Researcher: A phenylalanine on one of the target's strands stands out at this site, with both binder helices at the interface touching it. The target is a cyclic nucleotide-binding domain-containing protein from Bacteroidota, and the design is a 94-residue minibinder.

Target sequence: MSQLLINHIKKTIDVSEKEMEYIMTFFVSETFKKKDFIIRENDKVAHIYFILSGLVKLAVTDRDANEHIISFATADWWETDYQAFYTQTRATQSLKCIEKTDVLKLSYEGYHQMQKEVPAMTHFFLHKAVNGHISNQRRIFSLITLS

Starting binder: DRRRSVFKFEFELNEFLQEIVTLIDKLDDDDDDDKKDDEKQLKKVFSQAFKLVRNNDGDDNNDDIKHQLPILAHLYRRVFKDDDADKIKLKFLR

Structure prediction before any mutation:
């Protein structure tokens, strides 16, 4: 039972204690060592990850083998290759641990079953997706309106 | 170029974060003499990063700032004692 994830979910939705206990059964803990890849480019991406502790980087490698870091993520954040996860295609990004990292992972199947059985979680994930979209639009607007 | 000014802040902070991670990795591998030089450089980079954040003083609606500040705080706490982190009272460090 992860209090960090429970608190994180409660910021957006209100569910009963029994519903929250059921939600938590869909998550599996995993520990990664420093320099471990959670996702490698061209992996099948079967999970999304909620970070309990540690630090990860999301990156792409270009044709010249140069790494380009898209973002860092730490505790209380979700991370995955969302395009690969949502569409069940191969990863185009890597997710690598900069230090020892503990996560809770949610499978593609669990993601859908959880929402079917606890519809409030659909609102939760929609809220996350909408906030992500707004953030990306803000970045695009900044790019377009430079100078 | 006005486009450069918007990207400059976001780019510079990300560059500082990447430099900090690199120096932390070097510290883990350093002998005692190199460690002192790398610790000095690391303190300098943190000072520059915190100054950059302070000068942009809490655009609360900037998601890149909100995301990067917890990362910066995490890295700072990893390198320095908790007491030092508490003494640096940026409104964005938790």
């Amino acid at each position: 039972m992860s209090q960090l994830l429970i608190n994180h979910i409660k910021k957006t939705i209100d569910v009963s204690e029994k519903e929250m206990e059921y939600i938590m059964t869909f998550f599996v803990s995993e520990t990664f060592k420093k320099k471990d890849f959670i996702i490698r480019e061209n992996d099948k991406v079967a999970h999304i990850y909620f970070i309990l502790s540690g630090l990860v980087k999301l990156a792409v490698t270009d044709r010249d083998a140069n790494e380009h870091i898209i973002s860092f993520a730490t505790a209380d954040w979700w991370e995955t290759d969302y395009q690969a996860f949502y569409t069940q295609t191969r990863a185009t990004q890597s997710l690598k641990c900069i230090e020892k990292t503990d996560v809770l992972k949610l499978s593609y199947e669990g993601y859908h079953q959880m929402q079917k059985e606890v519809p409030a979680m659909t609102h939760f994930f929609l809220h996350k997706a909408v906030n992500g979209h707004i953030s990306n639009q803000r970045r695009i607007f900044s790019l377009i309106t430079l100078s | 170029d006005r486009r450069r000014s918007v990207f400059k802040f976001e780019f510079e902070l990300n560059e500082f974060l990447q430099e900090i991670v690199t120096l932390i990795d070097k510290l883990d591998d350093d002998d005692d003499d190199d460690k002192k030089d790398d610790e000095k450089q690391l303190k300098k980079v943190f000072s520059q990063a915190f100054k950059l954040v302070r000068n942009n003083d809490g655009d609360d609606n900037n998601d890149d700032i909100k995301h990067q500040l917890p990362i910066l705080a995490h890295l700072y706490r990893r390198v320095f004692k908790d007491d030092d982190a508490d003494k640096i009272k940026l409104k964005f460090l938790r």

How do they meet?

Modeller: Binder helices 1 and 3 cover a hydrophobic patch formed by the target's Phe72, Leu55, Ile69 and Ile98, with charged residues around it. All structures and outcomes here are computed, and none has been checked by experiment. Each design is compared with the template, the best binder so far.

Researcher: What do the substitutions V21L and D63V do?

Modeller: They make binding less likely, by the model, and no reliable pose emerges. In helix 1, Val21 rests on target Phe72 and Ile98. In helix 3, Asp63 hydrogen-bonds to target Ser135 and pairs with Arg138. Leucine may crowd the patch, and valine cannot make those polar bonds, so either could be responsible.

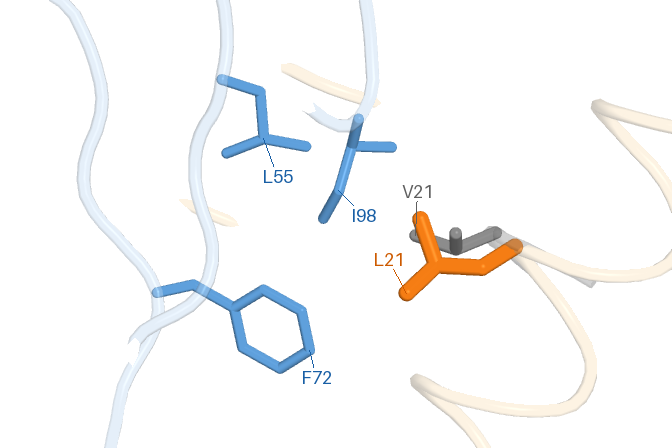
V21L near target Leu55, Phe72 and Ile98, with the old side chain gray, the new one orange and target residues blue. Only one of the repeated predictions is pictured each time, with dashes for its possible hydrogen bonds; the text counts only contacts that most of the models share.

Researcher: And R2L with I71F?

Modeller: That pair is computed to be strongly unfavorable, and the binder's placement becomes uncertain. Arg2 only grazes target Leu146 and Ser147, whereas Ile71, in helix 3, sits against target Leu55, Phe72, Ala73 and Thr74. An aromatic ring may be too bulky there.

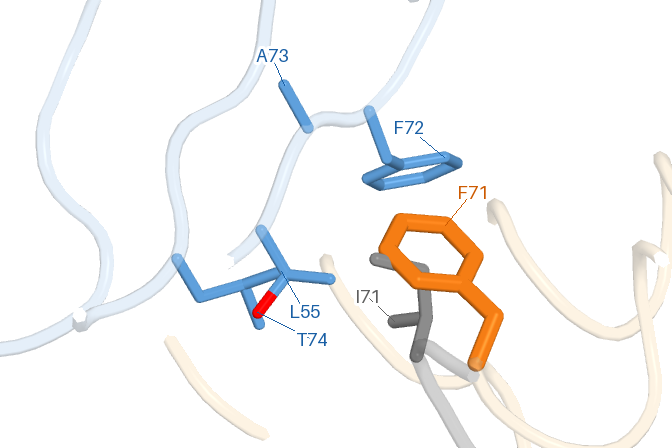
I71F with target Leu55, Phe72, Ala73 and Thr74.

Researcher: How about V21K and P70L?

Modeller: By the model, this design is less likely to bind, and it has no dependable pose. Lysine would bring a charge to the hydrophobic spot Val21 fills. Pro70 has no lasting target contact, though replacing it could affect helix 3.

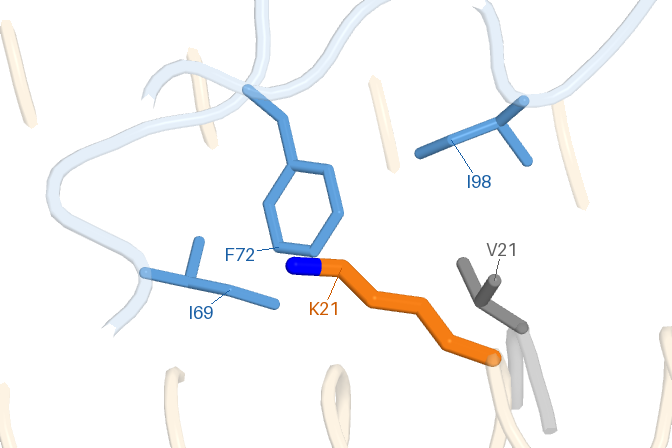
V21K laid onto the earlier pose, near target Ile69, Phe72 and Ile98.

Researcher: What about Q18I, D64V and P70N?

Modeller: Together they are computed to be favorable, and this design becomes the template. Ile18 lies on target Ile69 and Phe72 as glutamine did, plausibly a better match for those nonpolar neighbors. Val64 and Asn70 touch the target only lightly. Binder His67 gains a hydrogen bond to target Trp77, and binder Arg78 to the Ile98 backbone, while Ile71 loses some packing. No single substitution can take the credit.

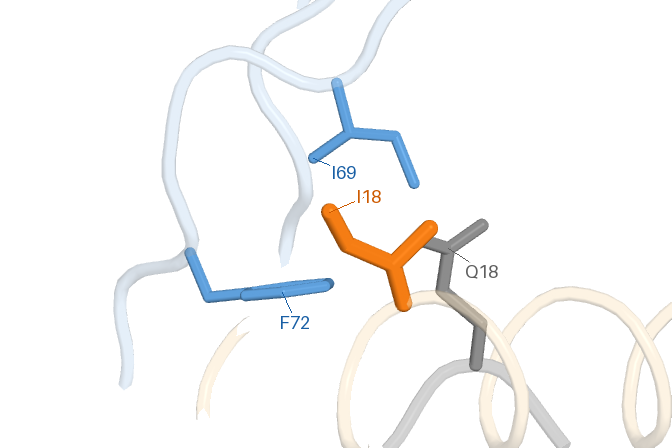
Q18I with target Ile69 and Phe72.

Researcher: What happens with E10I and V21L?

Modeller: Binding becomes far less likely, by the model, with no trustworthy pose. Isoleucine cannot form the salt bridge that Glu10, in helix 1, makes with target Arg138, and leucine again enlarges position 21.

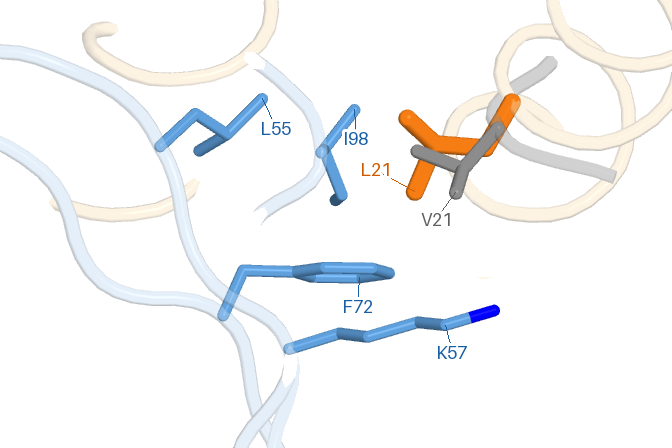
V21L with target Leu55, Lys57, Phe72 and Ile98.

Researcher: And E10R with L17W?

Modeller: The result is computed to be strongly unfavorable, and the pose is again unresolved. Arg10 would face target Arg138 with the same charge. Tryptophan also adds considerable bulk in helix 1, where Leu17 just brushes target Phe72.

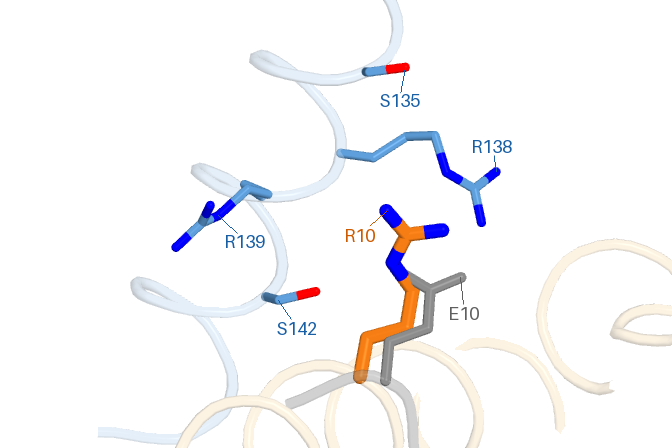
E10R laid onto the earlier pose, near target Ser135, Arg138, Arg139 and Ser142.

Researcher: How do L17Y and R78V fare?

Modeller: They leave the design much less likely to bind, by the model. Tyr17 packs against target Phe72, but the binder shifts, Ile18 leaves target Ile69 and Phe72, and His67 loses its hydrogen bond to the Phe72 backbone. In helix 3, Val78 still touches target Ile98 and Glu99 without arginine's polar bonds. The ring's new contact may come at its neighbors' expense.

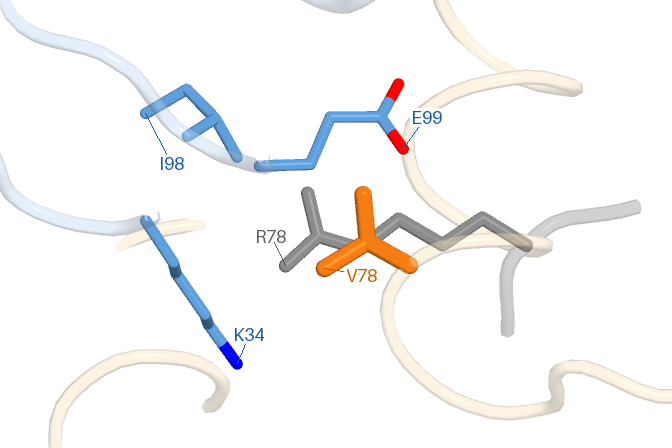
R78V with target Lys34, Ile98 and Glu99.

Researcher: What about L17K and R78M?

Modeller: This pair is computed to be very unfavorable too. Lys17 puts a charge beside target Phe72 while scarcely touching it. Met78 keeps the packing on target Ile98 and Glu99 but drops the hydrogen bond and salt bridge. Binder His67 again lets go of the Phe72 backbone.

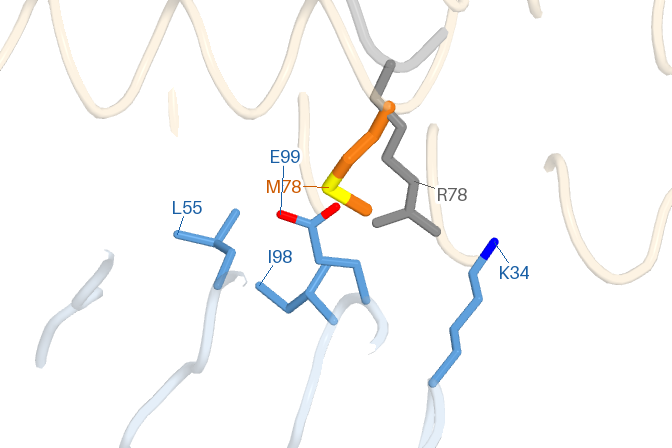
R78M with target Lys34, Leu55, Ile98 and Glu99.

Researcher: And F7K with I18L?

Modeller: The model rates binding less likely. Phe7, in helix 1, lies on Phe141 and Ser142 of a target helix, and lysine keeps only Phe141, perhaps a poor partner for a charged group. Leu18 retains isoleucine's contacts, although binder Asp28 and Arg78 lose some of theirs.

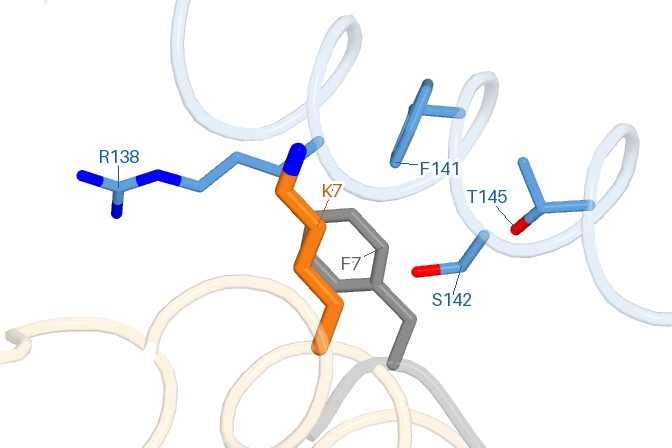
F7K with target Arg138, Phe141, Ser142 and Thr145.

Researcher: What comes of V21L, D28G and I71Y?

Modeller: The combination is computed to be highly unfavorable, with no settled pose. Both side chains that grow sit against target Phe72, so crowding is plausible. Glycine also removes Asp28's salt bridge to target Lys34 and may loosen helix 1.

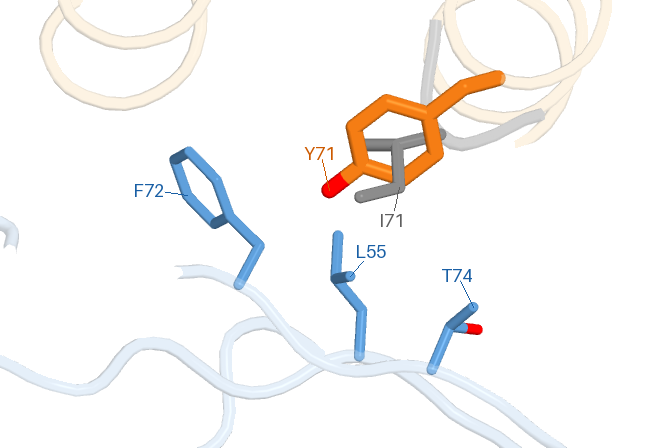
I71Y laid onto the earlier pose, near target Leu55, Phe72 and Thr74.

Researcher: How about D29Y and R78E?

Modeller: The design is about as likely to bind as before, by the model, so the template stays. Tyr29 gives up a salt bridge to target Lys35, which binder Asp28 takes over. Glu78 loses arginine's bonds to target Ile98 and Glu99, but no longer sets a positive charge near Lys34. Those bonds seem dispensable, casting suspicion on position 17 in the earlier pairs.

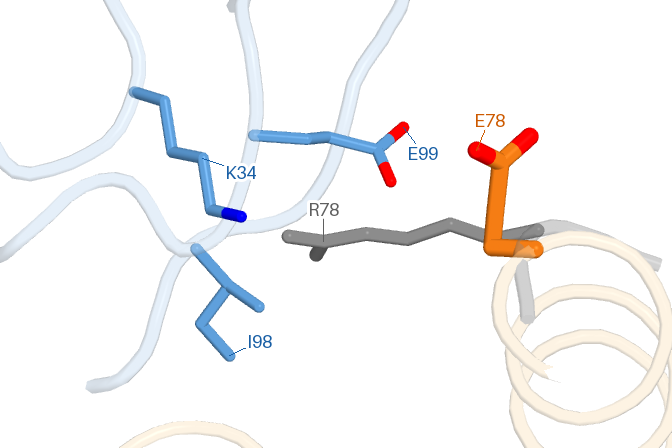
R78E with target Lys34, Ile98 and Glu99.

Researcher: And F7L with R78K?

Modeller: These are computed to be favorable, and both pass into the template. Leu7 stays hydrophobic and packs on target Arg138 and Phe141, while Lys78 only skims Glu99. Binder His67 gains contact with target Ala73, and His74 loses Leu55. Leucine may fit the target helix better, but its effect is not isolated.

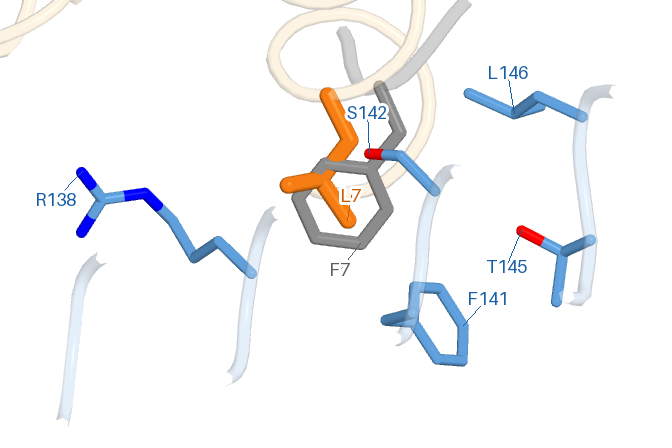
F7L with target Arg138, Phe141, Ser142, Thr145 and Leu146.

Researcher: What do E10A, V64M and L75I do?

Modeller: By the model, they lower the likelihood of binding. Met64 reaches target Arg139, and Ile75 lies on target Leu55 as leucine did. Ala10 loses steady contact with the target, so the missing Arg138 salt bridge is a reasonable suspect.

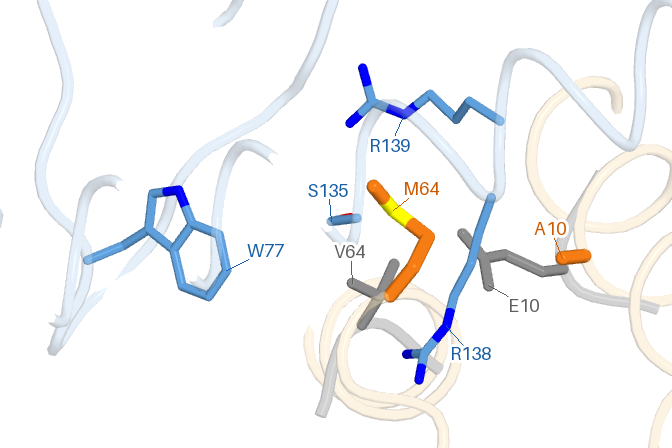
V64M and E10A with target Trp77, Ser135, Arg138 and Arg139.

Researcher: What about F11Y and V64D?

Modeller: The design is more likely to bind, by the model, and becomes the template. In helix 1, Tyr11 keeps phenylalanine's contact with target Ser142 and extends to Leu146 and Ser147. Restoring Asp64 adds a hydrogen bond to target Ser135 and a salt bridge to Arg138. Either could help, and the earlier gain that included D64V may have come from its companion substitutions.

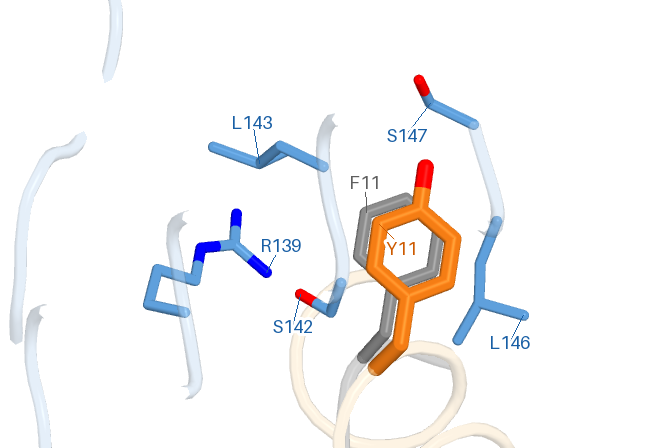
F11Y with target Arg139, Ser142, Leu143, Leu146 and Ser147.

Researcher: And D25Y with H67W?

Modeller: They are computed to be strongly unfavorable. Tyr25, in helix 1, trades a salt bridge with target Lys57 for packing on Lys35 and Lys96. Trp67 touches target Ala73, Thr74 and Trp77 but lacks histidine's hydrogen bonds to Trp77 and the Phe72 backbone. Added bulk apparently does not replace these polar bonds.

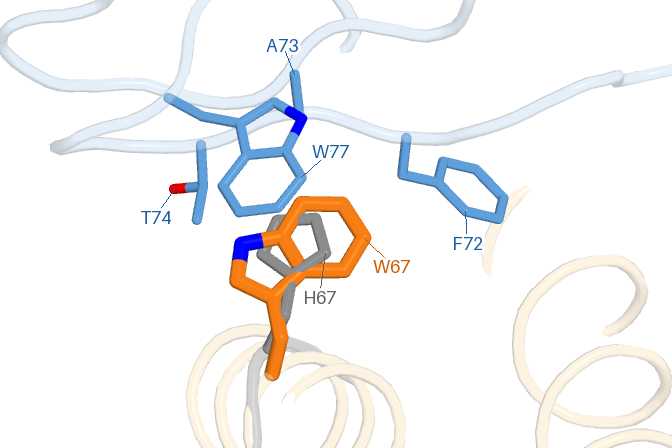
H67W with target Phe72, Ala73, Thr74 and Trp77.

Researcher: How do L17I and I71V compare?

Modeller: Binding is less likely, by the model. Ile17 still meets target Phe72, but the shorter Val71 no longer reaches Leu55, which may leave the patch underfilled. Binder Leu7, Glu10 and Tyr11 also lose some packing.

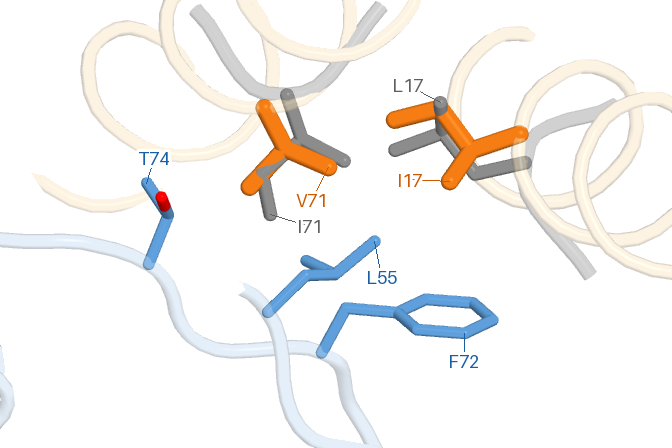
I71V and L17I with target Leu55, Phe72 and Thr74.

Researcher: What about H67V and H74A?

Modeller: That design is computed to be unfavorable. Val67 touches target Trp77 but cannot make histidine's hydrogen bonds, and Ala74 loses both packing and a hydrogen bond to target Glu99. A new salt bridge from binder Lys78 to Glu99 does not appear to compensate.

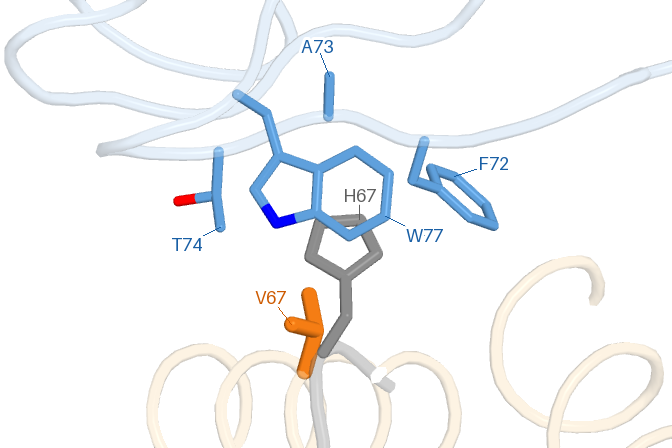
H67V with target Phe72, Ala73, Thr74 and Trp77.

Researcher: Which design is best overall?

Modeller: The template carrying F7L, F11Y, Q18I, P70N and R78K, with position 64 back to aspartate. By the model, it is far more likely to bind than the start, and its interface is confidently predicted.

Final binder: DRRRSVLKFEYELNEFLIEIVTLIDKLDDDDDDDKKDDEKQLKKVFSQAFKLVRNNDGDDNNDDIKHQLNILAHLYRKVFKDDDADKIKLKFLR

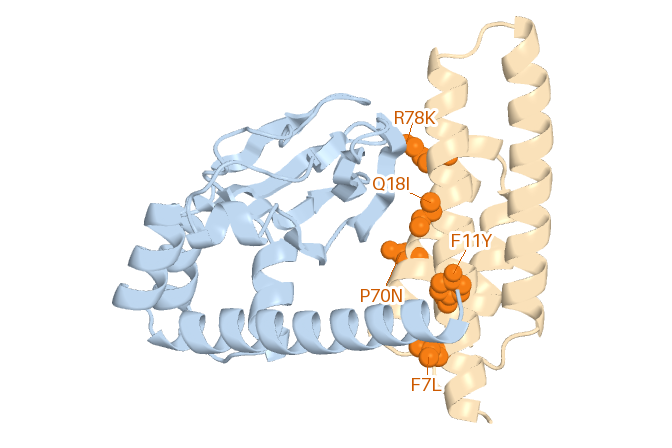
The final complex, with the target pale blue, the binder pale orange and side chains that differ from the start as orange spheres.

Researcher: So what does this target want from a binder?

Modeller: The substitutions came in groups, so each preference is an inference. The predictions favor closely fitting aliphatic side chains around target Phe72: binder Leu17, Ile18, Val21 and Ile71, with Leu75 on target Leu55. Along the target helix, they favor Leu7 and Tyr11 for packing, and acidic Glu10 and Asp64 facing Arg138. They also favor hydrogen-bonding histidines at binder positions 67 and 74, and aspartates at 25 and 28 facing target Lys57 and Lys34. Position 78 seems more tolerant. They disfavor aromatic rings or charges in the central patch, enlarging Val21, shortening Ile71, and removing the acid at position 10 or the hydrogen bonds of His67.